Student: The target is a bacterial EfeO-type cupredoxin-like domain-containing protein: MRRIVVALLSTCSLMASADDLLTFRVELNDGKVTPTRIEAPAKTKFKLILVNKGKSPAEFESLPLRKEKVLAPGVESFVVIQGVSAGEYIFFDDFHPQARGVIVVK

The starting nanobody, numbered sequentially, is: EVQLVESGGGLVQPGGSLTLSCAASGFTVSSYIMAWYRQAPGKKRELVAGVTVGGETGYMDSVKGRFTISRDNAKNSVYLQMNSLRAEDTAVYYCAAKPKGGYGDWYWGQGTLVTVSS

This is the structural model for those sequences.
Amino acid sequence: MRRIVVALLSTCSLMASADDLLTFRVELNDGKVTPTRIEAPAKTKFKLILVNKGKSPAEFESLPLRKEKVLAPGVESFVVIQGVSAGEYIFFDDFHPQARGVIVVK
Amino acid sequence: EVQLVESGGGLVQPGGSLTLSCAASGFTVSSYIMAWYRQAPGKKRELVAGVTVGGETGYMDSVKGRFTISRDNAKNSVYLQMNSLRAEDTAVYYCAAKPKGGYGDWYWGQGTLVTVSS
Repeated sequence: MRRIVVALLSTCSLMASADDLLTFRVELNDGKVTPTRIEAPAKTKFKLILVNKGKSPAEFESLPLRKEKVLAPGVESFVVIQGVSAGEYIFFDDFHPQARGVIVVK
Repeated sequence: EVQLVESGGGLVQPGGSLTLSCAASGFTVSSYIMAWYRQAPGKKRELVAGVTVGGETGYMDSVKGRFTISRDNAKNSVYLQMNSLRAEDTAVYYCAAKPKGGYGDWYWGQGTLVTVSS
């Protein structure tokens, strides 16, 4: 029984990383954020690729992770999260505060 | 209480320049994220420029290179220098402020009208 979908989805959910670091992608778009939920393992270093697909400036910010980065329209950048304990880590676009999400670390 | 009072709007010819000012009270501008928004008739309010607590600035594509946001901590004020103005820059311009982070919304000023017309 060949499926699937699950096998290729598990490979498609991995982002390429320059140094084999676990990597997730966050897209900001003039008050929208995608995805709104990211699941990451506890005590594990990972990278967030941040991209502003909008026409206005954006600021990725997570106070509990102590990370922030301003992105001009069309810019891609990243932040690296050192291993953190299990918990929920809110993030948002601080220039468009209704655009928010959570990193669930478990 | 937080208050923001904009000034400096007016009528200007295309290619001209204008400086908008925003006097803040109830907080220190260097401790808040400060921004300029604008709203043209019949359109949504859009973010034009912002400056973070750490001093990083960002601009919408259509104004980058023409507009500059800055802070003057001594006057507790924020400015928008607008150069090379175009008809599409015609709008009411709003100063906005918010604390860093969280779910809080912007505090807004009353707005100042900028009209770019021959």

Tutor: Nothing here is measured; all structures and effects on binding are computed predictions.

Student: In what direction, if any, would I33T+G104S in the binder move binding?

Tutor: Upward, by prediction, so this mutant becomes the running best. In CDR1, T33 rests against target D94 and F95 as isoleucine does, but adds a hydrogen bond to D94. Position 104 in CDR3 only grazes target P97 either way. The new bond is the likelier cause, though the substitutions come together.

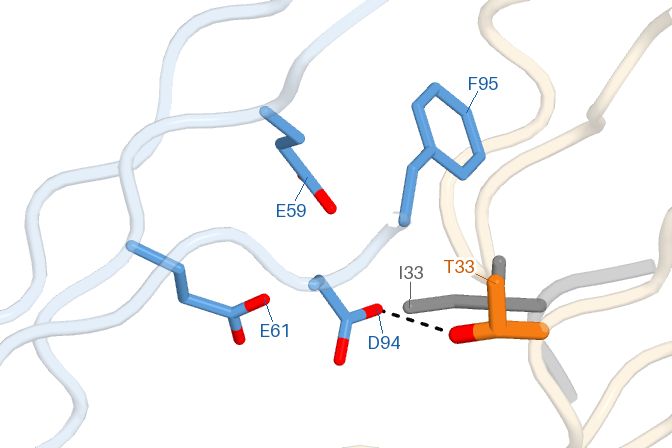
I33T near target D94 and F95, with the old side chain gray, the new one orange and target residues blue. In every panel, a dashed line is a polar contact in that particular model; the text follows the consensus of the predictions, so the two can differ.

Student: How does T33I+G58A affect affinity?

Tutor: Predicted affinity decreases. A58 in CDR2 sits more firmly on target P57 than glycine does, but I33 gives up the hydrogen bond to target D94. That suggests a hydroxyl suits this acidic neighbour better than a hydrocarbon does.

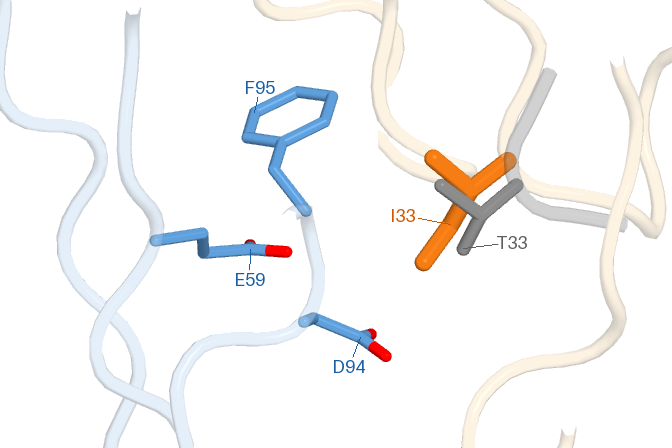
T33I beside target E59, D94 and F95.

Student: Does K100P+Y103F favour binding or disfavour it?

Tutor: The model disfavours it. Binder K100 in CDR3 forms salt bridges with target E61 and E68, whereas uncharged proline finds no lasting contact. F103 keeps tyrosine's contact with target I90 but loses target R100. The missing charge pairs plausibly matter most.

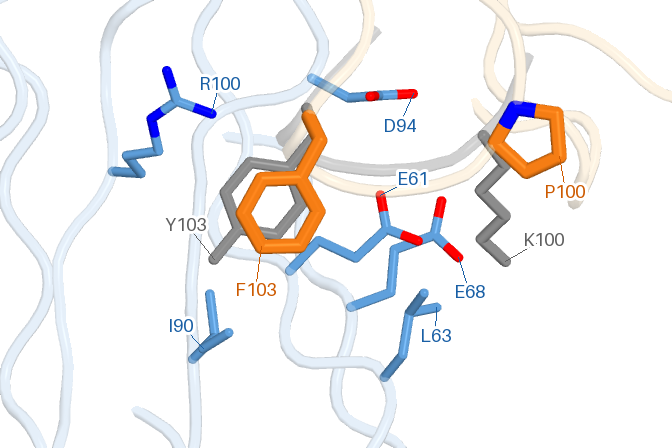
K100P+Y103F with target E61, E68, I90 and R100.

Student: Give me a call on Y59T+W106Y: keep, cut, or indifferent?

Tutor: Keep; predicted binding improves, making this the running best. Position 59 in CDR2 only skims the target before and after. In CDR3, Y106 stays against target F95, trading tryptophan's P97 contact for a hydrogen bond to the F95 backbone. Binder G101 also gains a backbone bond to target D94. Either substitution could be responsible.

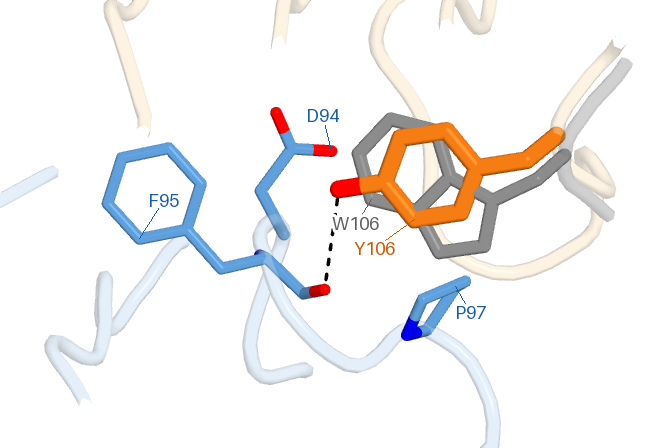
W106Y beside target D94, F95 and P97.

Student: Which way, if any, would K100R+Y106W move binding?

Tutor: Upward in the model, and this is the new running best. Binder R100 keeps the salt bridge to target E61, loses the one to E68, and lies against F92 as well as L63. Its broad, flat charged group may suit that mixed acidic and hydrophobic patch. W106 regains target P97 but loses the F95 hydrogen bond, while binder Y103 gains a backbone bond to target Q98.

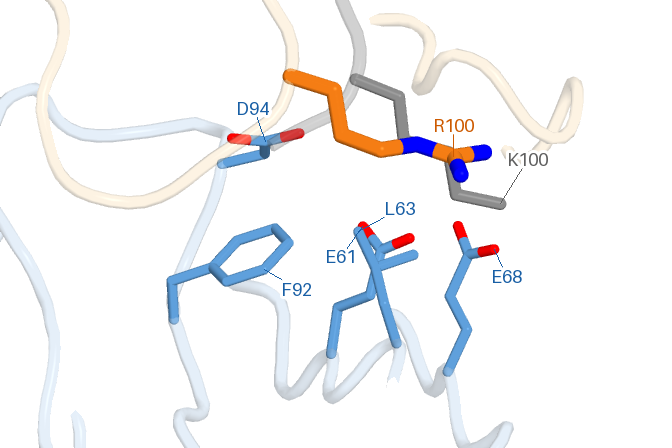
K100R among target E61, L63, E68 and F92.

Student: Evaluate the effect of T33Y+W106K on affinity.

Tutor: Predicted affinity falls sharply. The mutant has no reliable bound structure, so its contacts are unknown. Tyrosine may be too bulky where threonine bonds to target D94, and lysine lacks the ring that tryptophan lays against target F95 and P97.

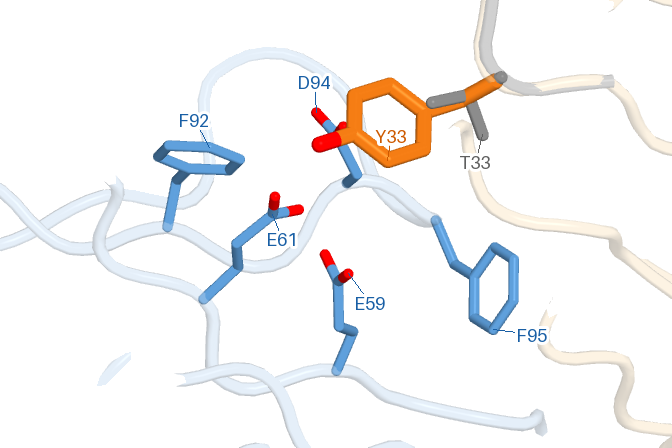
T33Y superimposed on the earlier design's pose, near target D94 and F95.

Student: Is R100K+S104G favourable for binding or unfavourable?

Tutor: Unfavourable, as computed. K100 recovers the salt bridge to target E68 but loses arginine's contacts with L63 and F92. Hydrogen bonds from binder T52, G102 and Y103 also disappear. Position 104 hardly meets the target in either form, so I suspect the loss of arginine.

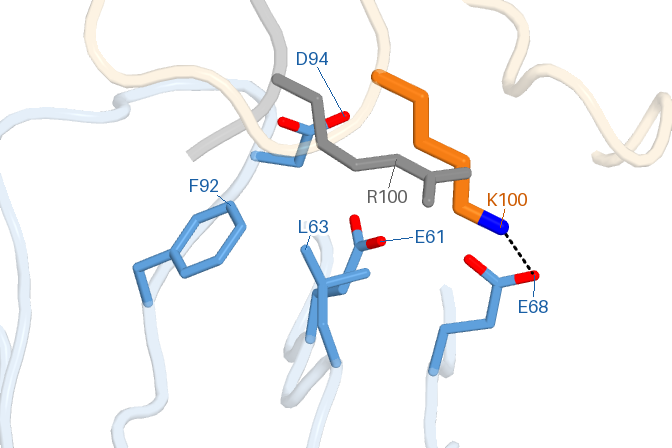
R100K among target E61, L63, E68 and F92.

Student: Keep, cut, or indifferent on T59V+G101I?

Tutor: Cut; modelled binding worsens. V59 is as peripheral as threonine. In CDR3, I101 loses glycine's backbone hydrogen bond to target D94, and neighbouring G102 and Y103 lose theirs to target R100 and Q98. Glycine may permit a loop shape that a branched residue resists.

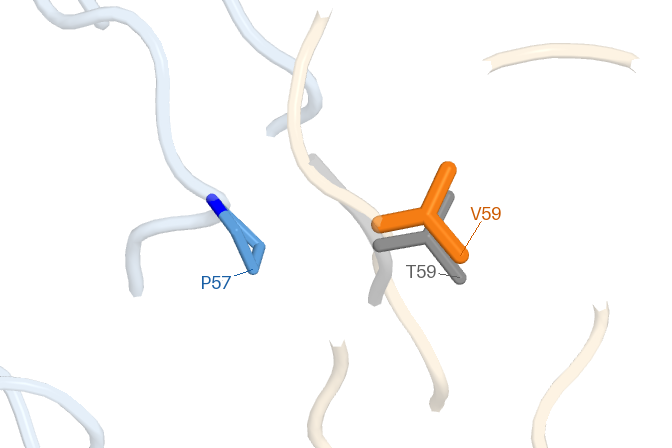
T59V beside target P57.

Student: Where would G58D+G101Y take binding?

Tutor: Far downward, by prediction. D58 makes more contact than glycine, meeting target P57, V70 and A72 and bonding to the A72 backbone. But Y101 exchanges the backbone bond to target D94 for contact with L63, which binder R100 no longer reaches. The added contacts apparently cannot make up for a disturbed CDR3.

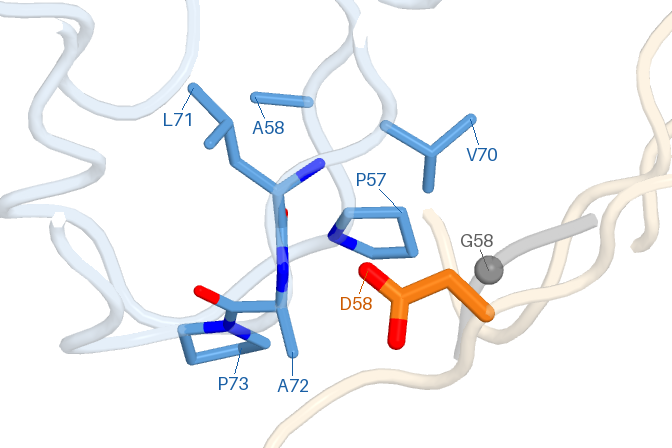
G58D near target P57, V70 and A72.

Student: What does G101Q+Y103W do to affinity?

Tutor: Computed affinity decreases. Q101 loses the bond to target D94 with nothing stable in its place. W103 still leans on target R100 but lacks the backbone bond to Q98. A polar side chain at 101 thus seems no substitute for glycine either.

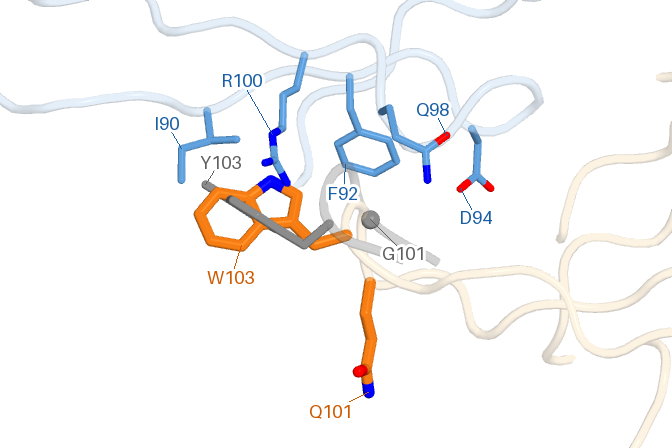
G101Q+Y103W with target D94, Q98 and R100.

Student: Does T33I+R100K help binding or hinder it?

Tutor: It is predicted to hinder it greatly. I33 cannot hydrogen-bond to target D94, and K100, though paired with target E61 and E68, loses L63 and F92. Each reversion appears in an earlier, milder setback, so their costs may add up.

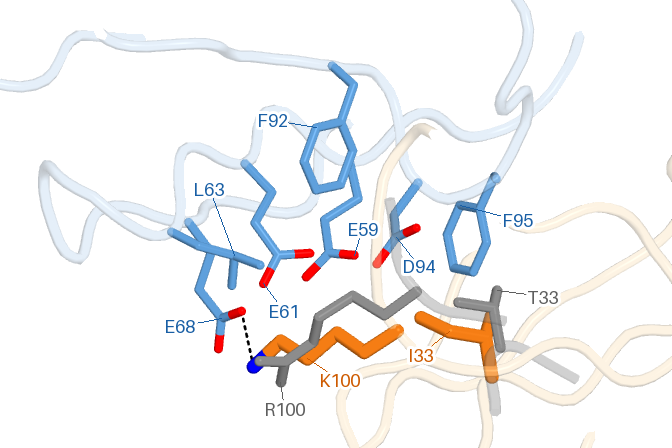
T33I+R100K with target E61, E68, F92 and D94.

Student: What is your call on T59Y+R100P?

Tutor: Cut; predicted binding is much worse. Y59 merely brushes the target, as threonine does. Proline removes arginine's salt bridge to target E61 and its contacts with L63 and F92. Binder K98 also loses its bond to the target D94 backbone, perhaps because proline constrains the loop.

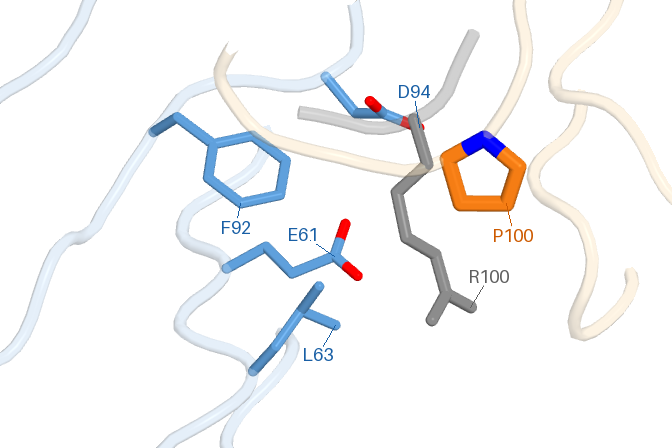
R100P near target E61, L63 and F92.

Student: In what direction, if any, would G58L+G101F shift binding?

Tutor: Steeply downward in the model, which cannot place this mutant with confidence. In the running best, G58 lies near target P57, V70 and F95, and G101 bonds to target D94. Large side chains might crowd these spots or reshape the loops.

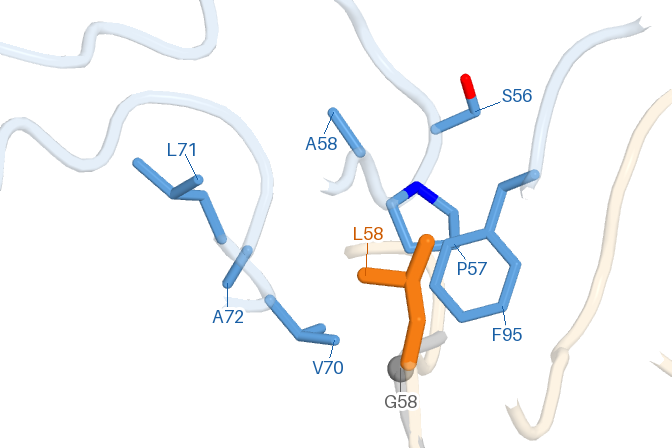
G58L overlaid on the earlier design's pose, near target P57, V70 and F95.

Student: Assess R100P+Y103R for its effect on affinity.

Tutor: Expected affinity drops a long way, and no dependable pose emerges. Proline cannot supply the salt bridge to target E61, and R103 would put a positive charge where tyrosine lies against the target's own R100. Both explanations rest on the old contacts alone.

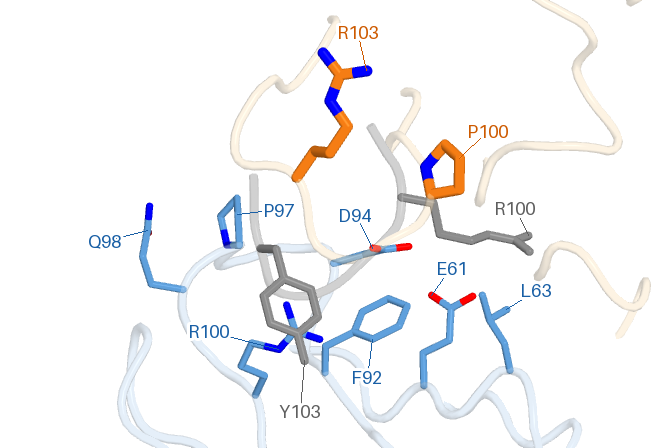
Binder R100P+Y103R with target E61, Q98 and R100.

Student: Would T52F+T59Y favour or disfavour binding?

Tutor: Strongly disfavour it, by prediction, leaving the bound arrangement uncertain. T52 in CDR2 fits against target E59 and F95 and hydrogen-bonds to E68. Phenylalanine is larger and has no hydroxyl, which makes it a likelier culprit than the peripheral Y59.

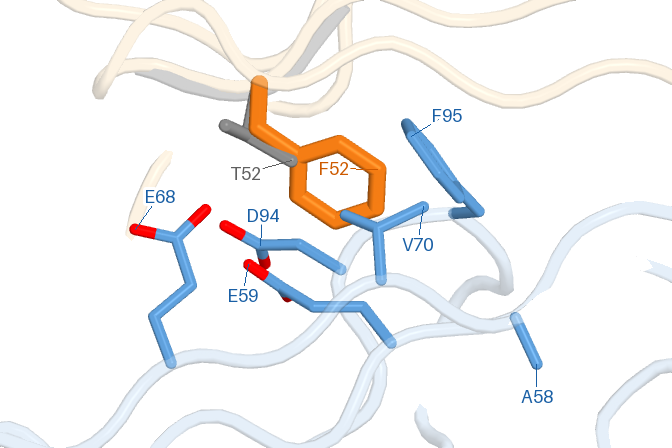
T52F placed on the earlier design's pose, near target E59, E68 and F95.

Student: For T33V+W106L, is it keep, cut, or indifferent?

Tutor: Cut; computed binding weakens. Valine has nearly threonine's shape and still meets target D94 and F95, but lacks the hydrogen bond. L106 holds target P97 and loses tryptophan's contact with F95. The missing hydroxyl and the missing ring could both contribute.

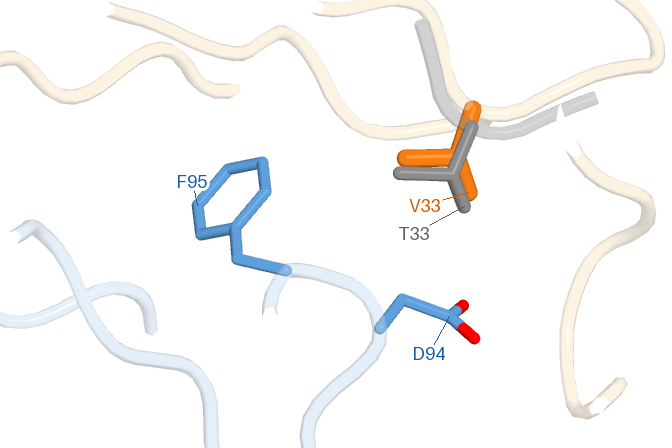
T33V beside target D94 and F95.

Student: Which way does binding go with T52H+G101T?

Tutor: Far down, the model says. H52 hydrogen-bonds to target E59, E61, E68 and D94, where threonine bonds only to E68. Yet T101 loses the backbone bond to target D94, and binder R100, Y103 and W106 each shed a contact. Disruption of CDR3 may outweigh the new bonds, or histidine may fit less well than they suggest.

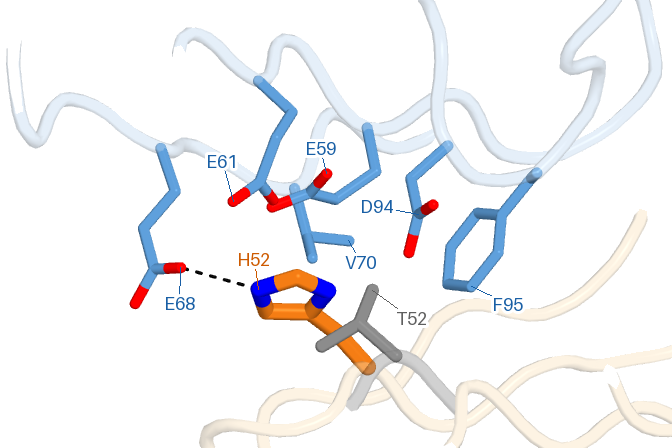
T52H among target E59, E61, E68 and D94.

Student: How does affinity respond to T52Y+R100I?

Tutor: Predicted affinity decreases greatly, with no trustworthy structure to explain why. Tyrosine may overfill threonine's place by target E59 and F95, and isoleucine cannot replace arginine's charge pairing with target E61.

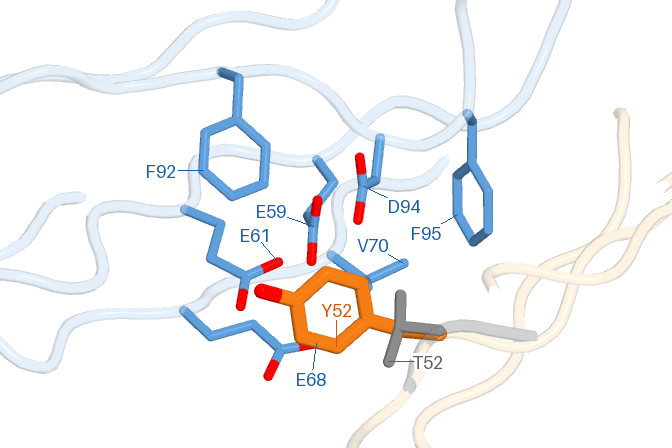
T52Y laid over the earlier design's pose, near target E59, E68 and F95.

Student: Which design is best overall?

Tutor: The one carrying I33T+Y59T+K100R+G104S, with W106 as at the start. It has a confidently modelled interface and is predicted to bind far better than the starting nanobody: EVQLVESGGGLVQPGGSLTLSCAASGFTVSSYTMAWYRQAPGKKRELVAGVTVGGETGTMDSVKGRFTISRDNAKNSVYLQMNSLRAEDTAVYYCAAKPRGGYSDWYWGQGTLVTVSS

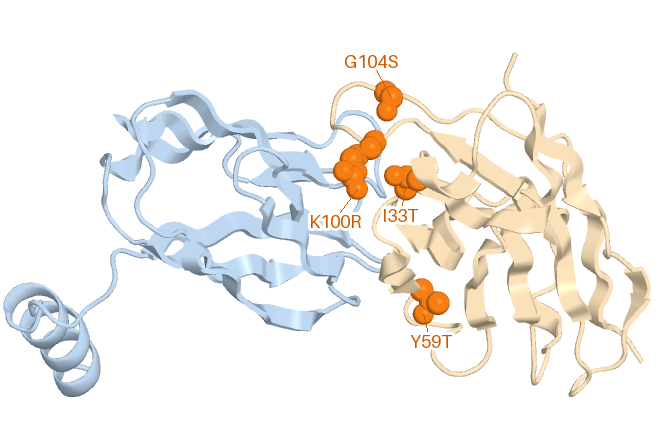
The final complex, with the target pale blue, the binder pale orange and side chains that differ from the start as orange spheres.

Student: So what does this target want from a binder?

Tutor: The predictions favour a binder gathered around target D94 and F95. That means small hydroxyl-bearing threonines at binder 33 and 52, bonding to target D94 and E68 respectively, and a positive K98 pairing with D94. At binder 100 they favour arginine, which joins a salt bridge to target E61 with contact on L63 and F92. Glycine at 101 appears to let the CDR3 backbone make its hydrogen bonds, with tyrosine at 103 against target R100 and tryptophan or tyrosine at 106 against target F95.

Binder E56 and framework residues L47 and D61 also touch the target, but like K98 they are never varied. Binder T59 and S104 are carried along, though their faint contacts explain no benefit.

The predictions argue against bulk at binder 52, losing the hydroxyl at 33, losing the charge at 100 or the ring at 106, and replacing glycine at 101 or, less certainly, 58. Every mutant changes two positions, so each preference remains an inference.